# Substitutions in a minibinder against ribosomal RNA small subunit methyltransferase G

The surface covered by this binder was a mostly helical patch of ribosomal RNA small subunit methyltransferase G from Rhizobium meliloti. It presented a tryptophan, several small side chains, a glutamate, and many lysines and arginines. The 63-residue minibinder lay across it with two helices joined by a loop.

Target sequence: MQASLTQALNGLRVSRETVQKLEHFASLFQKWARSINLVAPSTLEDLWRRHILDSLQLYQLSPGPKTWVDLGSGGGFPGVITAICLSEAEGGWVHLVESNNKKAAFLRVALRETGARGSVHPIRIEAAPAEIPSCDAISARALADLSQLLDYCAPWMLAEGSGTVAFFHKGRDYQQEVDKAVSRFQFDLIKHASVVEPDSVVLEIANLSRRTK

Starting binder sequence: MEEFEREFRELREFHFDIGEDTARRMMRDGKSSRDIRLSVEDIFYVFFLSLEDLIEKHERERR

Folding the sequences together gives this model.
């Protein structure tokens, strides 16, 4: 691992034990990418920069022993990274929702090999609330536009007394998605600039309600 | 059929190599026998799903 990458990881308060688990996960991801039809980064540095660092940034916005739901977990970003980070907390858990059976199997292997705190739900997102009735935080990456993501999160975020907070990785066009979503929803929004991609953000959304007529 | 046999052999070798490597690594790390079995089962499950894909590919190409 390059010195500049190690320096970035230290700035994100990532322990050596956690770095070792992340390195192990990265190795698994590279081996499995062909078998589970993932588009692997062209180099190991791109995997760390574009996927792992971005996921670590998301966890650092809401660290500590929380229950997460990760929607459309795919190759494990951010859900597996969050689960690895929770290994250092006094608790917490990540429910990884992924309906593709090959990807779900990979995620199970990754969680077992890293000792990460999470479980895999090989189901469609729409079915997830029946299996996972509550959570503290929700994450998603490269899944849907914001309006659709908020529809997926509604069962958790619209519940009376809910303190559930959602964190979404979004690209350069996020403002257009926000503008569209406010026609249907009201919410508190914090925009966190990506440390990896200049025009990318993590959207932190809380206090969700449907907009009244 | 010779193409199918080559592809099948490559698929098998890849997943069985990963399965053996995974089991050895988990044993060294002191993981439970149950967790090791479940991980190898998941690796072989992916092999079987990939085999189904391979068979379907060759059915399409023969038409």
């Amino acid at each position: 691992m390059q010195a500049s990458l190690t320096q970035a990881l230290n700035g994100l308060r990532v322990s050596r034990e956690t770095v070792q688990k992340l390195e192990h996960f990265a190795s698994l991801f590279q081996k499995w990418a062909r078998s589970i039809n993932l588009v692997a980064p062209s180099t190991l540095e791109d995997l760390w920069r574009r996927h792992i660092l971005d996921s670590l940034q998301l966890y650092q916005l809401s660290p500590g022993p929380k229950t997460w739901v990760d929607l459309g977990s795919g190759g494990g970003f951010p859900g597996v990274i969050t689960a690895i980070c929770l290994s250092e907390a006094e608790g917490g858990w990540v429910h990884l929702v992924e309906s593709n059976n090959k990807k779900a199997a990979f995620l199970r292997v990754a969680l077992r090999e890293t000792g990460a705190r999470g479980s895999v739900h090989p189901i469609r997102i729409e079915a997830a609330p029946a299996e996972i009735p509550s959570c503290d935080a929700i994450s998603a990456r490269a899944l849907a536009d914001l309006s659709q993501l908020l529809d997926y999160c509604a069962p958790w975020m619209l519940a009376e007394g809910s303190g559930t907070v959602a964190f979404f990785h979004k690209g350069r066009d996020y403002q257009q998605e926000v503008d569209k979503a406010v026609s249907r929803f009201q919410f508190d929004l914090i925009k966190h600039a990506s440390v990896v991609e200049p025009d990318s953000v993590v959207l932190e959304i809380a206090n969700l309600s449907r907009r009244t007529k | 059929m010779e193409e199918f046999e080559r592809e099948f052999r490559e698929l098998r070798e890849f997943h069985f190599d990963i399965g053996e490597d995974t089991a050895r690594r988990m044993m060294r790390d002191g993981k439970s026998s149950r967790d090791i079995r479940l991980s190898v089962e998941d690796i072989f499950y992916v092999f079987f799903l990939s085999l189904e894909d391979l068979i379907e590919k060759h059915e399409r190409e023969r038409r």

However plausible they seem, all structures and binding effects here were computed, not measured. Each variant was made from, and compared with, the best design so far, called the working design. Substitutions were always in the binder.

## Lys25, Gln46 and Gln50

With lysine in place of Arg25 and glutamine in place of both Val46 and Ser50, the variant ranked far worse. Originally, Arg25 paired with target Glu113, Val46 rested against target Trp32 and Lys102, and Ser50 hydrogen-bonded to that lysine. The variant could not be placed reliably, so its contacts were unknown, though a polar glutamine may have suited the tryptophan poorly. The starting design was retained.

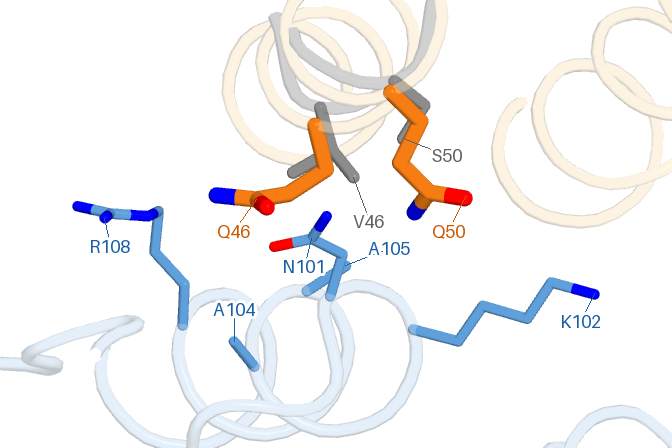
Glutamine in place of Val46 and Ser50 near target Asn101, Lys102 and Ala105, with the old binder laid onto the new pose (old side chains gray, new orange, target blue). Each close-up shows one of several predicted models, with close polar atoms joined by dashes; a bond that most other predictions lack is treated as absent in the text.

## Leu14, Glu38 and Asn50

Leucine in place of Phe14, glutamate in place of Leu38 and asparagine in place of Ser50 were predicted to improve binding. On the second helix, Asn50 kept the hydrogen bond to target Lys102 and also reached the backbone of target Ser35, plausibly because its longer amide could bridge the two. Leu14 still lay against that serine, and position 38 still only grazed target Arg112. Elsewhere, binder Asp21 gained a salt bridge to target Lys31. All three substitutions were carried forward.

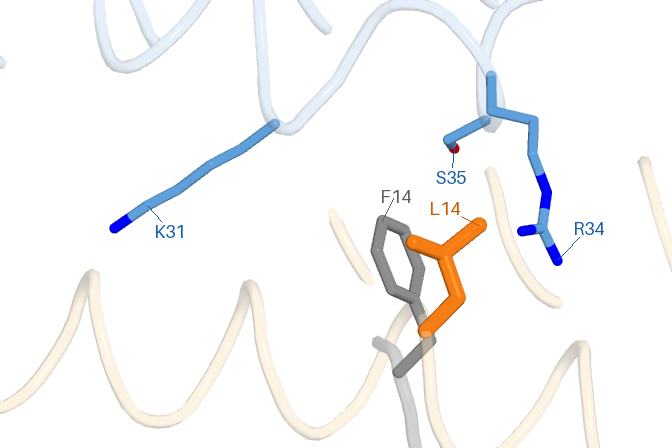
Leucine in place of Phe14, beside target Lys31, Arg34 and Ser35.

## Lys10, Met18 and Glu21

A variant with lysine in place of Glu10, methionine in place of Ile18 and glutamate in place of Asp21 outperformed the working design in silico. On the first helix, Ile18 had contacted target Lys31 and Trp32, whereas Met18 contacted target Trp32 and Ser35, perhaps fitting better through its flexible, unbranched chain. Glu21 preserved the salt bridge to target Lys31, and Lys10 made no lasting contact. This became the working design.

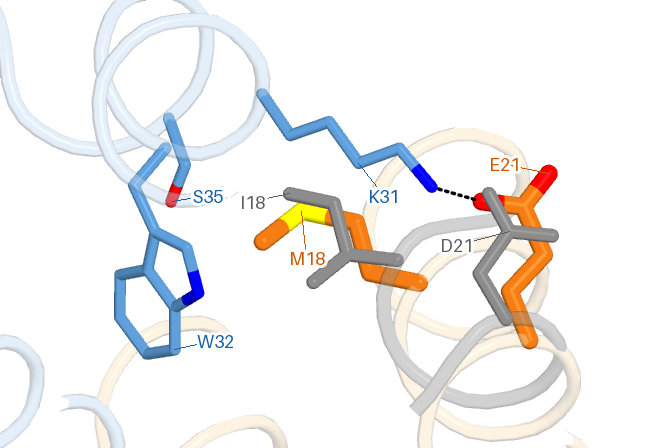
Methionine in place of Ile18 and glutamate in place of Asp21, with target Lys31, Trp32 and Ser35.

## Ile35, Trp39 and Asp50

Isoleucine in place of Asp35, tryptophan in place of Ser39 and aspartate in place of Asn50 brought a large predicted loss and were discarded. No dependable binding arrangement emerged. Ser39 had hydrogen-bonded to target Arg112, where a bulky ring may not have fitted. Aspartate also lacks the side-chain hydrogen-bond donor that Asn50 may have needed at the target backbone.

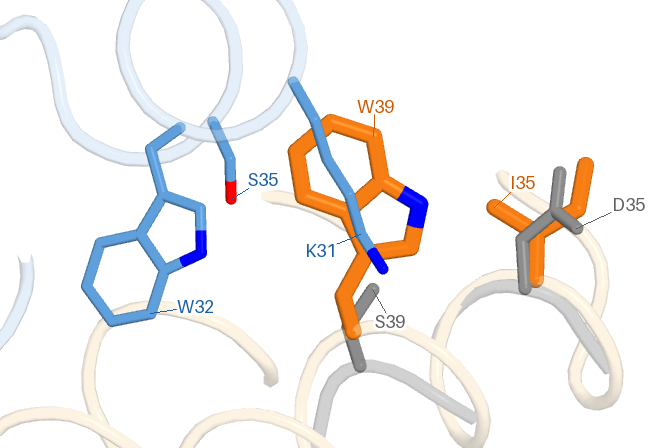
Tryptophan in place of Ser39 and isoleucine in place of Asp35 near target Lys31, Trp32 and Ser35, with the old binder laid onto the new pose.

## Ala16 and Phe20

With alanine in place of Phe16 and phenylalanine in place of Glu20, the design ranked slightly better, and both were kept. Neither position engaged the target steadily before or after, so any effect was probably indirect. New hydrogen bonds joined binder Thr22 to target Glu113 and binder Asn50 to the side chain of target Ser35.

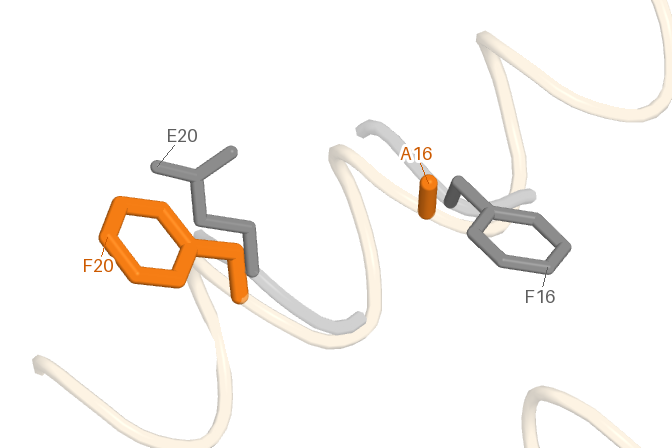
Alanine in place of Phe16 and phenylalanine in place of Glu20, with no target residue near enough to draw.

## Ala14, Gln35 and Val43

Alanine in place of Leu14, glutamine in place of Asp35 and valine in place of Ile43 left the ranking essentially unchanged. Ala14 gave up leucine's contacts with target Arg34 and Ser35, while Val43 still reached target Trp32 and Gln35 only brushed target Arg112. Added packing elsewhere may have compensated. The working design stayed as it was.

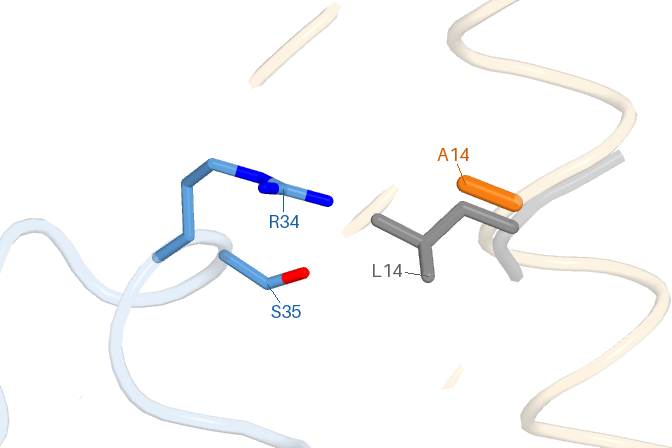
Alanine in place of Leu14, beside target Arg34 and Ser35.

## Trp14, Phe25 and Ala45

Tryptophan in place of Leu14, phenylalanine in place of Arg25 and alanine in place of Tyr45 were expected to reduce affinity and were not adopted. Trp14 spread over target Lys31, Trp32 and Ser35, but binder His15 lost its hydrogen bond to that serine. Phe25 replaced the salt bridge to target Glu113 with packing, a likely poor trade beside a carboxylate. Ala45 lost tyrosine's hold on target Asn101.

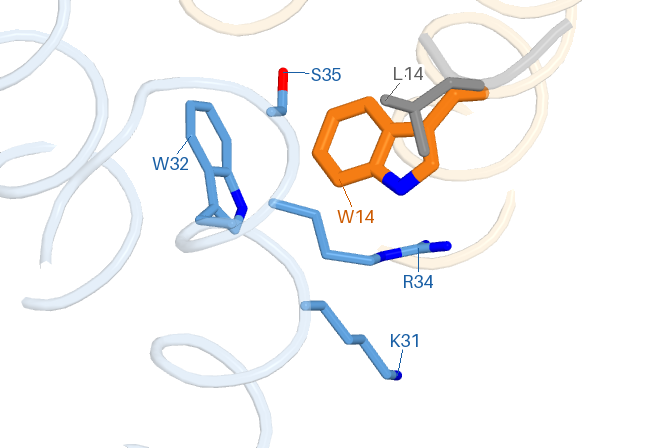
Tryptophan in place of Leu14, with target Lys31, Trp32, Arg34 and Ser35.

## Asn29, Arg41 and Leu45

Asparagine in place of Asp29, arginine in place of Glu41 and leucine in place of Tyr45 gave a predicted gain, and all entered the working design. Their own contacts did not explain it: Asn29 hardly met target His24, Arg41 had no steady partner, and Leu45 gave up target Asn101. Elsewhere, the binder's loop residue Lys31 settled against target Glu113, and binder Asp35 against target Arg112.

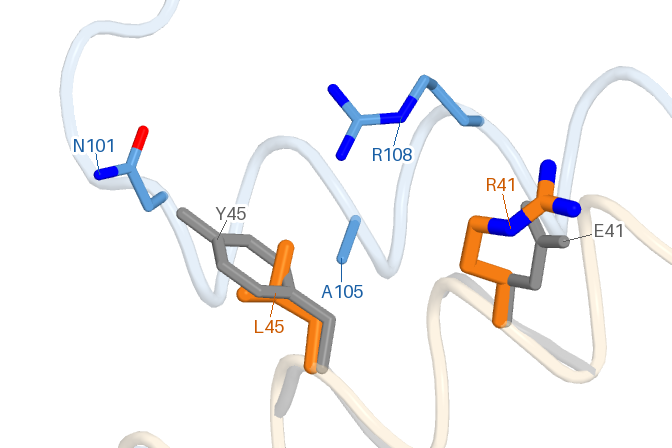
Leucine in place of Tyr45 and arginine in place of Glu41, with target Asn101, Ala105 and Arg108.

## Thr2, Leu38 and Tyr45

With threonine in place of Glu2, leucine in place of Glu38 and tyrosine in place of Leu45, the variant ranked about level and was set aside. Tyr45 recovered its hydrogen bond to target Asn101. Glu38 had by now formed a salt bridge with target Arg112, which leucine exchanged for packing and a backbone hydrogen bond. These effects may have been small or offsetting. Thr2 had no stable target contact.

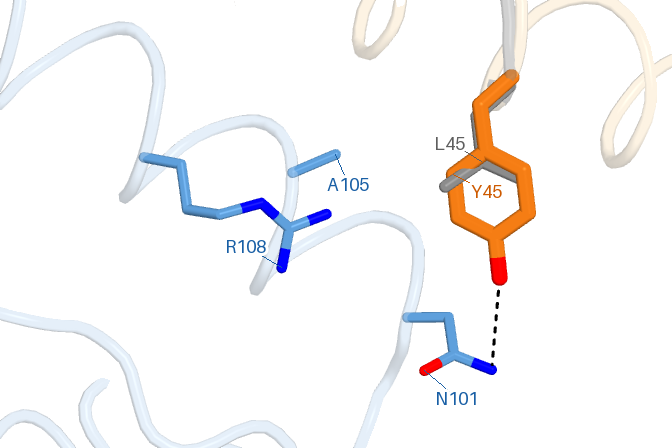
Tyrosine in place of Leu45, near target Asn101, Ala105 and Arg108.

## Ile18, His25 and Lys38

A variant carrying isoleucine in place of Met18, histidine in place of Arg25 and lysine in place of Glu38 underperformed in silico and was dropped. Met18 had covered target Lys31, Trp32 and Ser35, but isoleucine reached only the tryptophan. His25 hydrogen-bonded to target His24 and Glu113 without arginine's salt bridge. Lys38 put a positive side chain against target Arg112, probably turning attraction into repulsion.

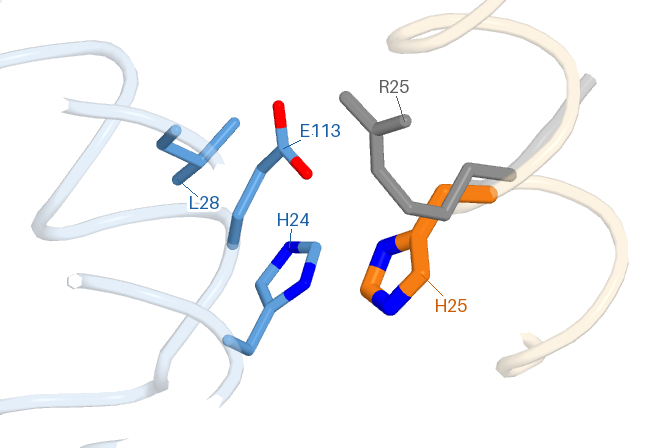
Histidine in place of Arg25, with target His24, Leu28 and Glu113.

## Phe14 and Glu45

Phenylalanine in place of Leu14 and glutamate in place of Leu45 made little predicted difference, and neither was kept. Glu45 formed a salt bridge with target Arg108, but binder Glu21 lost its own with target Lys31. Phe14 touched target Ser35 without retaining target Arg34. The losses may have cancelled the new charge pair.

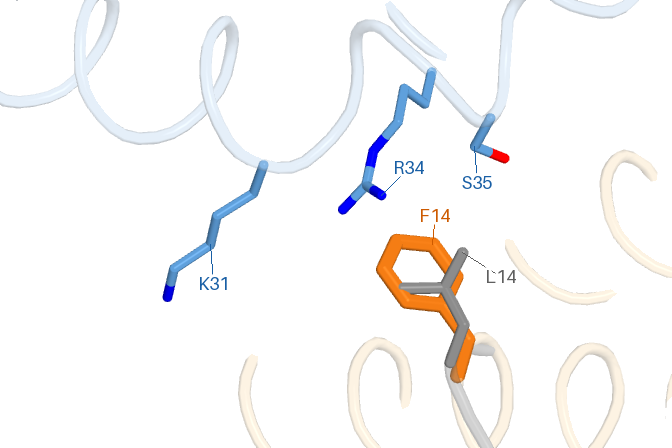
Phenylalanine in place of Leu14, near target Lys31, Arg34 and Ser35.

## Asp29, Leu38 and Ser50

Aspartate in place of Asn29, leucine in place of Glu38 and serine in place of Asn50 were predicted to impair binding, so the working design stood. Ser50 held target Lys102 but lost both backbone and side-chain bonds to target Ser35. Leu38 lost the salt bridge to target Arg112, and Asp29 remained marginal. Since Leu38 had already appeared in a neutral variant, the shorter serine seemed the likeliest cause.

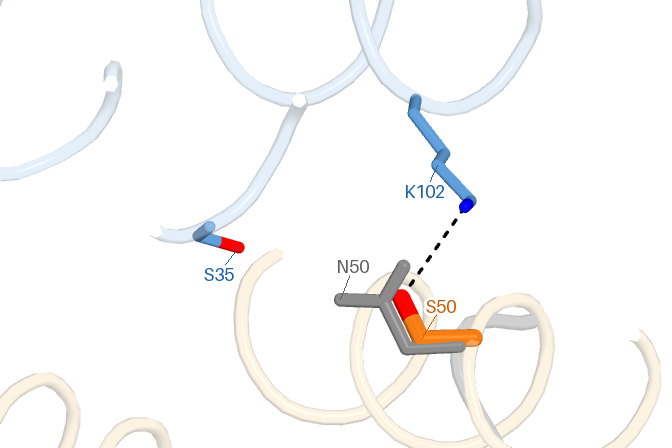
Serine in place of Asn50, with target Ser35 and Lys102.

## Asn22, His25 and Gln50

With asparagine in place of Thr22, histidine in place of Arg25 and glutamine in place of Asn50, the variant ranked much worse and was rejected. Asn22 and His25 both hydrogen-bonded to target Glu113, but the salt bridge was gone. Gln50 still bridged target Lys102 and the Ser35 backbone, yet missed that serine's side chain. Binder Leu14 and His15 also lost packing there, suggesting that the longer amide disturbed the fit.

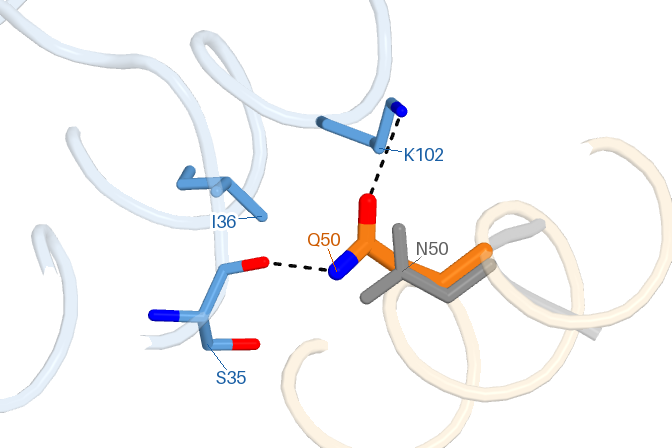
Glutamine in place of Asn50, with target Ser35, Ile36 and Lys102.

## Asp13, Val16 and Asp29

Aspartate in place of Glu13, valine in place of Ala16 and aspartate in place of Asn29 left expected affinity about the same and were not carried forward. Positions 13 and 16 still lacked steady contacts, while position 29 went from skimming target His24 to skimming target Glu113. Such peripheral sites appeared tolerant.

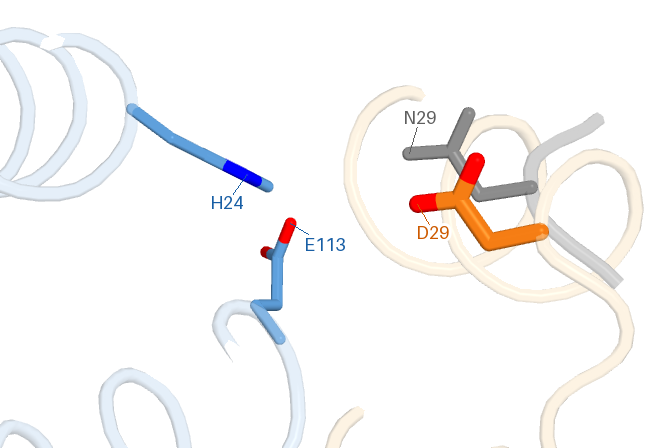
Aspartate in place of Asn29, near target His24 and Glu113.

## Trp18, Glu42 and His53

Tryptophan in place of Met18, glutamate in place of Asp42 and histidine in place of Asp53 underperformed severely in silico and were discarded. The modelled complex was too uncertain to interpret. Asp42 had paired with target Arg108 and Arg112, and Asp53 with target Lys102. Lengthening one acid, removing the other or crowding target Trp32 could each have contributed.

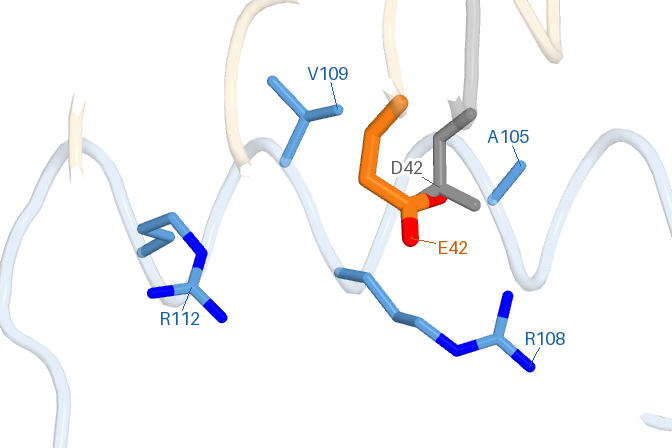
Glutamate in place of Asp42, with target Ala105, Arg108, Val109 and Arg112.

## Phe14, Phe15 and Leu38

Phenylalanine in place of both Leu14 and His15, with leucine in place of Glu38, ranked on a par with the working design, which was retained. Phe15 leaned on target Ser35 without histidine's hydrogen bond, Phe14 made only glancing contact, and Leu38 traded charge pairing for packing at target Arg112. Neither polar interaction seemed essential.

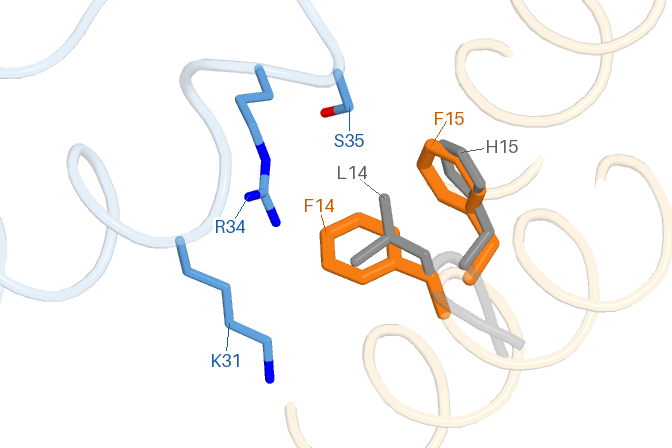
Phenylalanine in place of Leu14 and His15, beside target Lys31, Arg34 and Ser35.

## Phe14 and Leu38

Phenylalanine in place of Leu14 and leucine in place of Glu38 produced no clear predicted change and were not kept. Phe14 lay against target Lys31 and Ser35, and Leu38 against target Arg112. This reversed the two substitutions that had arrived with Asn50, suggesting that the asparagine accounted for most of that earlier gain.

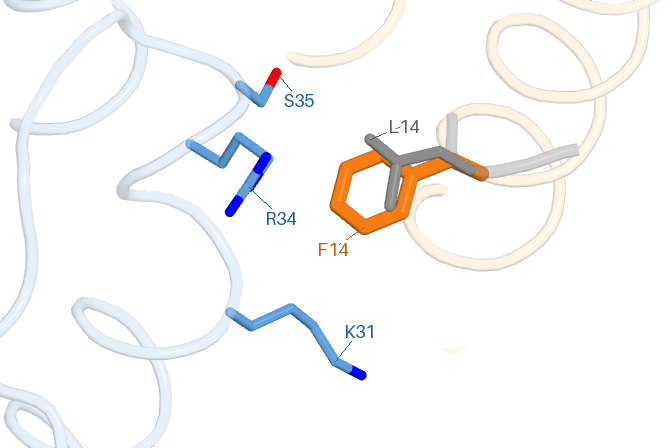
Phenylalanine in place of Leu14, with target Lys31, Arg34 and Ser35.

## The final design and what the target favored

The best design overall carried Lys10, Leu14, Ala16, Met18, Phe20, Glu21, Asn29, Glu38, Arg41, Leu45 and Asn50. It ranked far better than the start, and its interface was predicted with confidence.

Final binder sequence: MEEFEREFRKLRELHADMGFETARRMMRNGKSSRDIRESVRDIFLVFFLNLEDLIEKHERERR

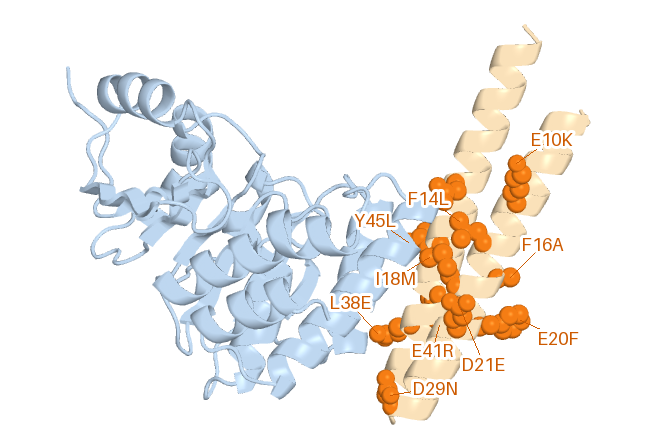
The final complex, with the target pale blue, the binder pale orange and side chains that differ from the start as orange spheres.

The predictions favored a nonpolar center, with binder Met18, Ile43 and Val46 around target Trp32, bordered by complementary charges. Binder Asp42 met target Arg108 and Arg112, binder Asp53 met target Lys102, and binder Arg25 met target Glu113. The best-supported preference was for asparagine at binder position 50, linking target Ser35 and Lys102. Binder positions 14, 38 and 45 were more permissive, each accepting quite different side chains.

The predictions argued against replacing Arg25 or Asn50, putting tryptophan at binder position 18 or 39, placing a positive charge at 38 or a polar residue at 46, and altering the aspartates at 42 and 53. Because substitutions always came in groups, each of these cautions remained an inference.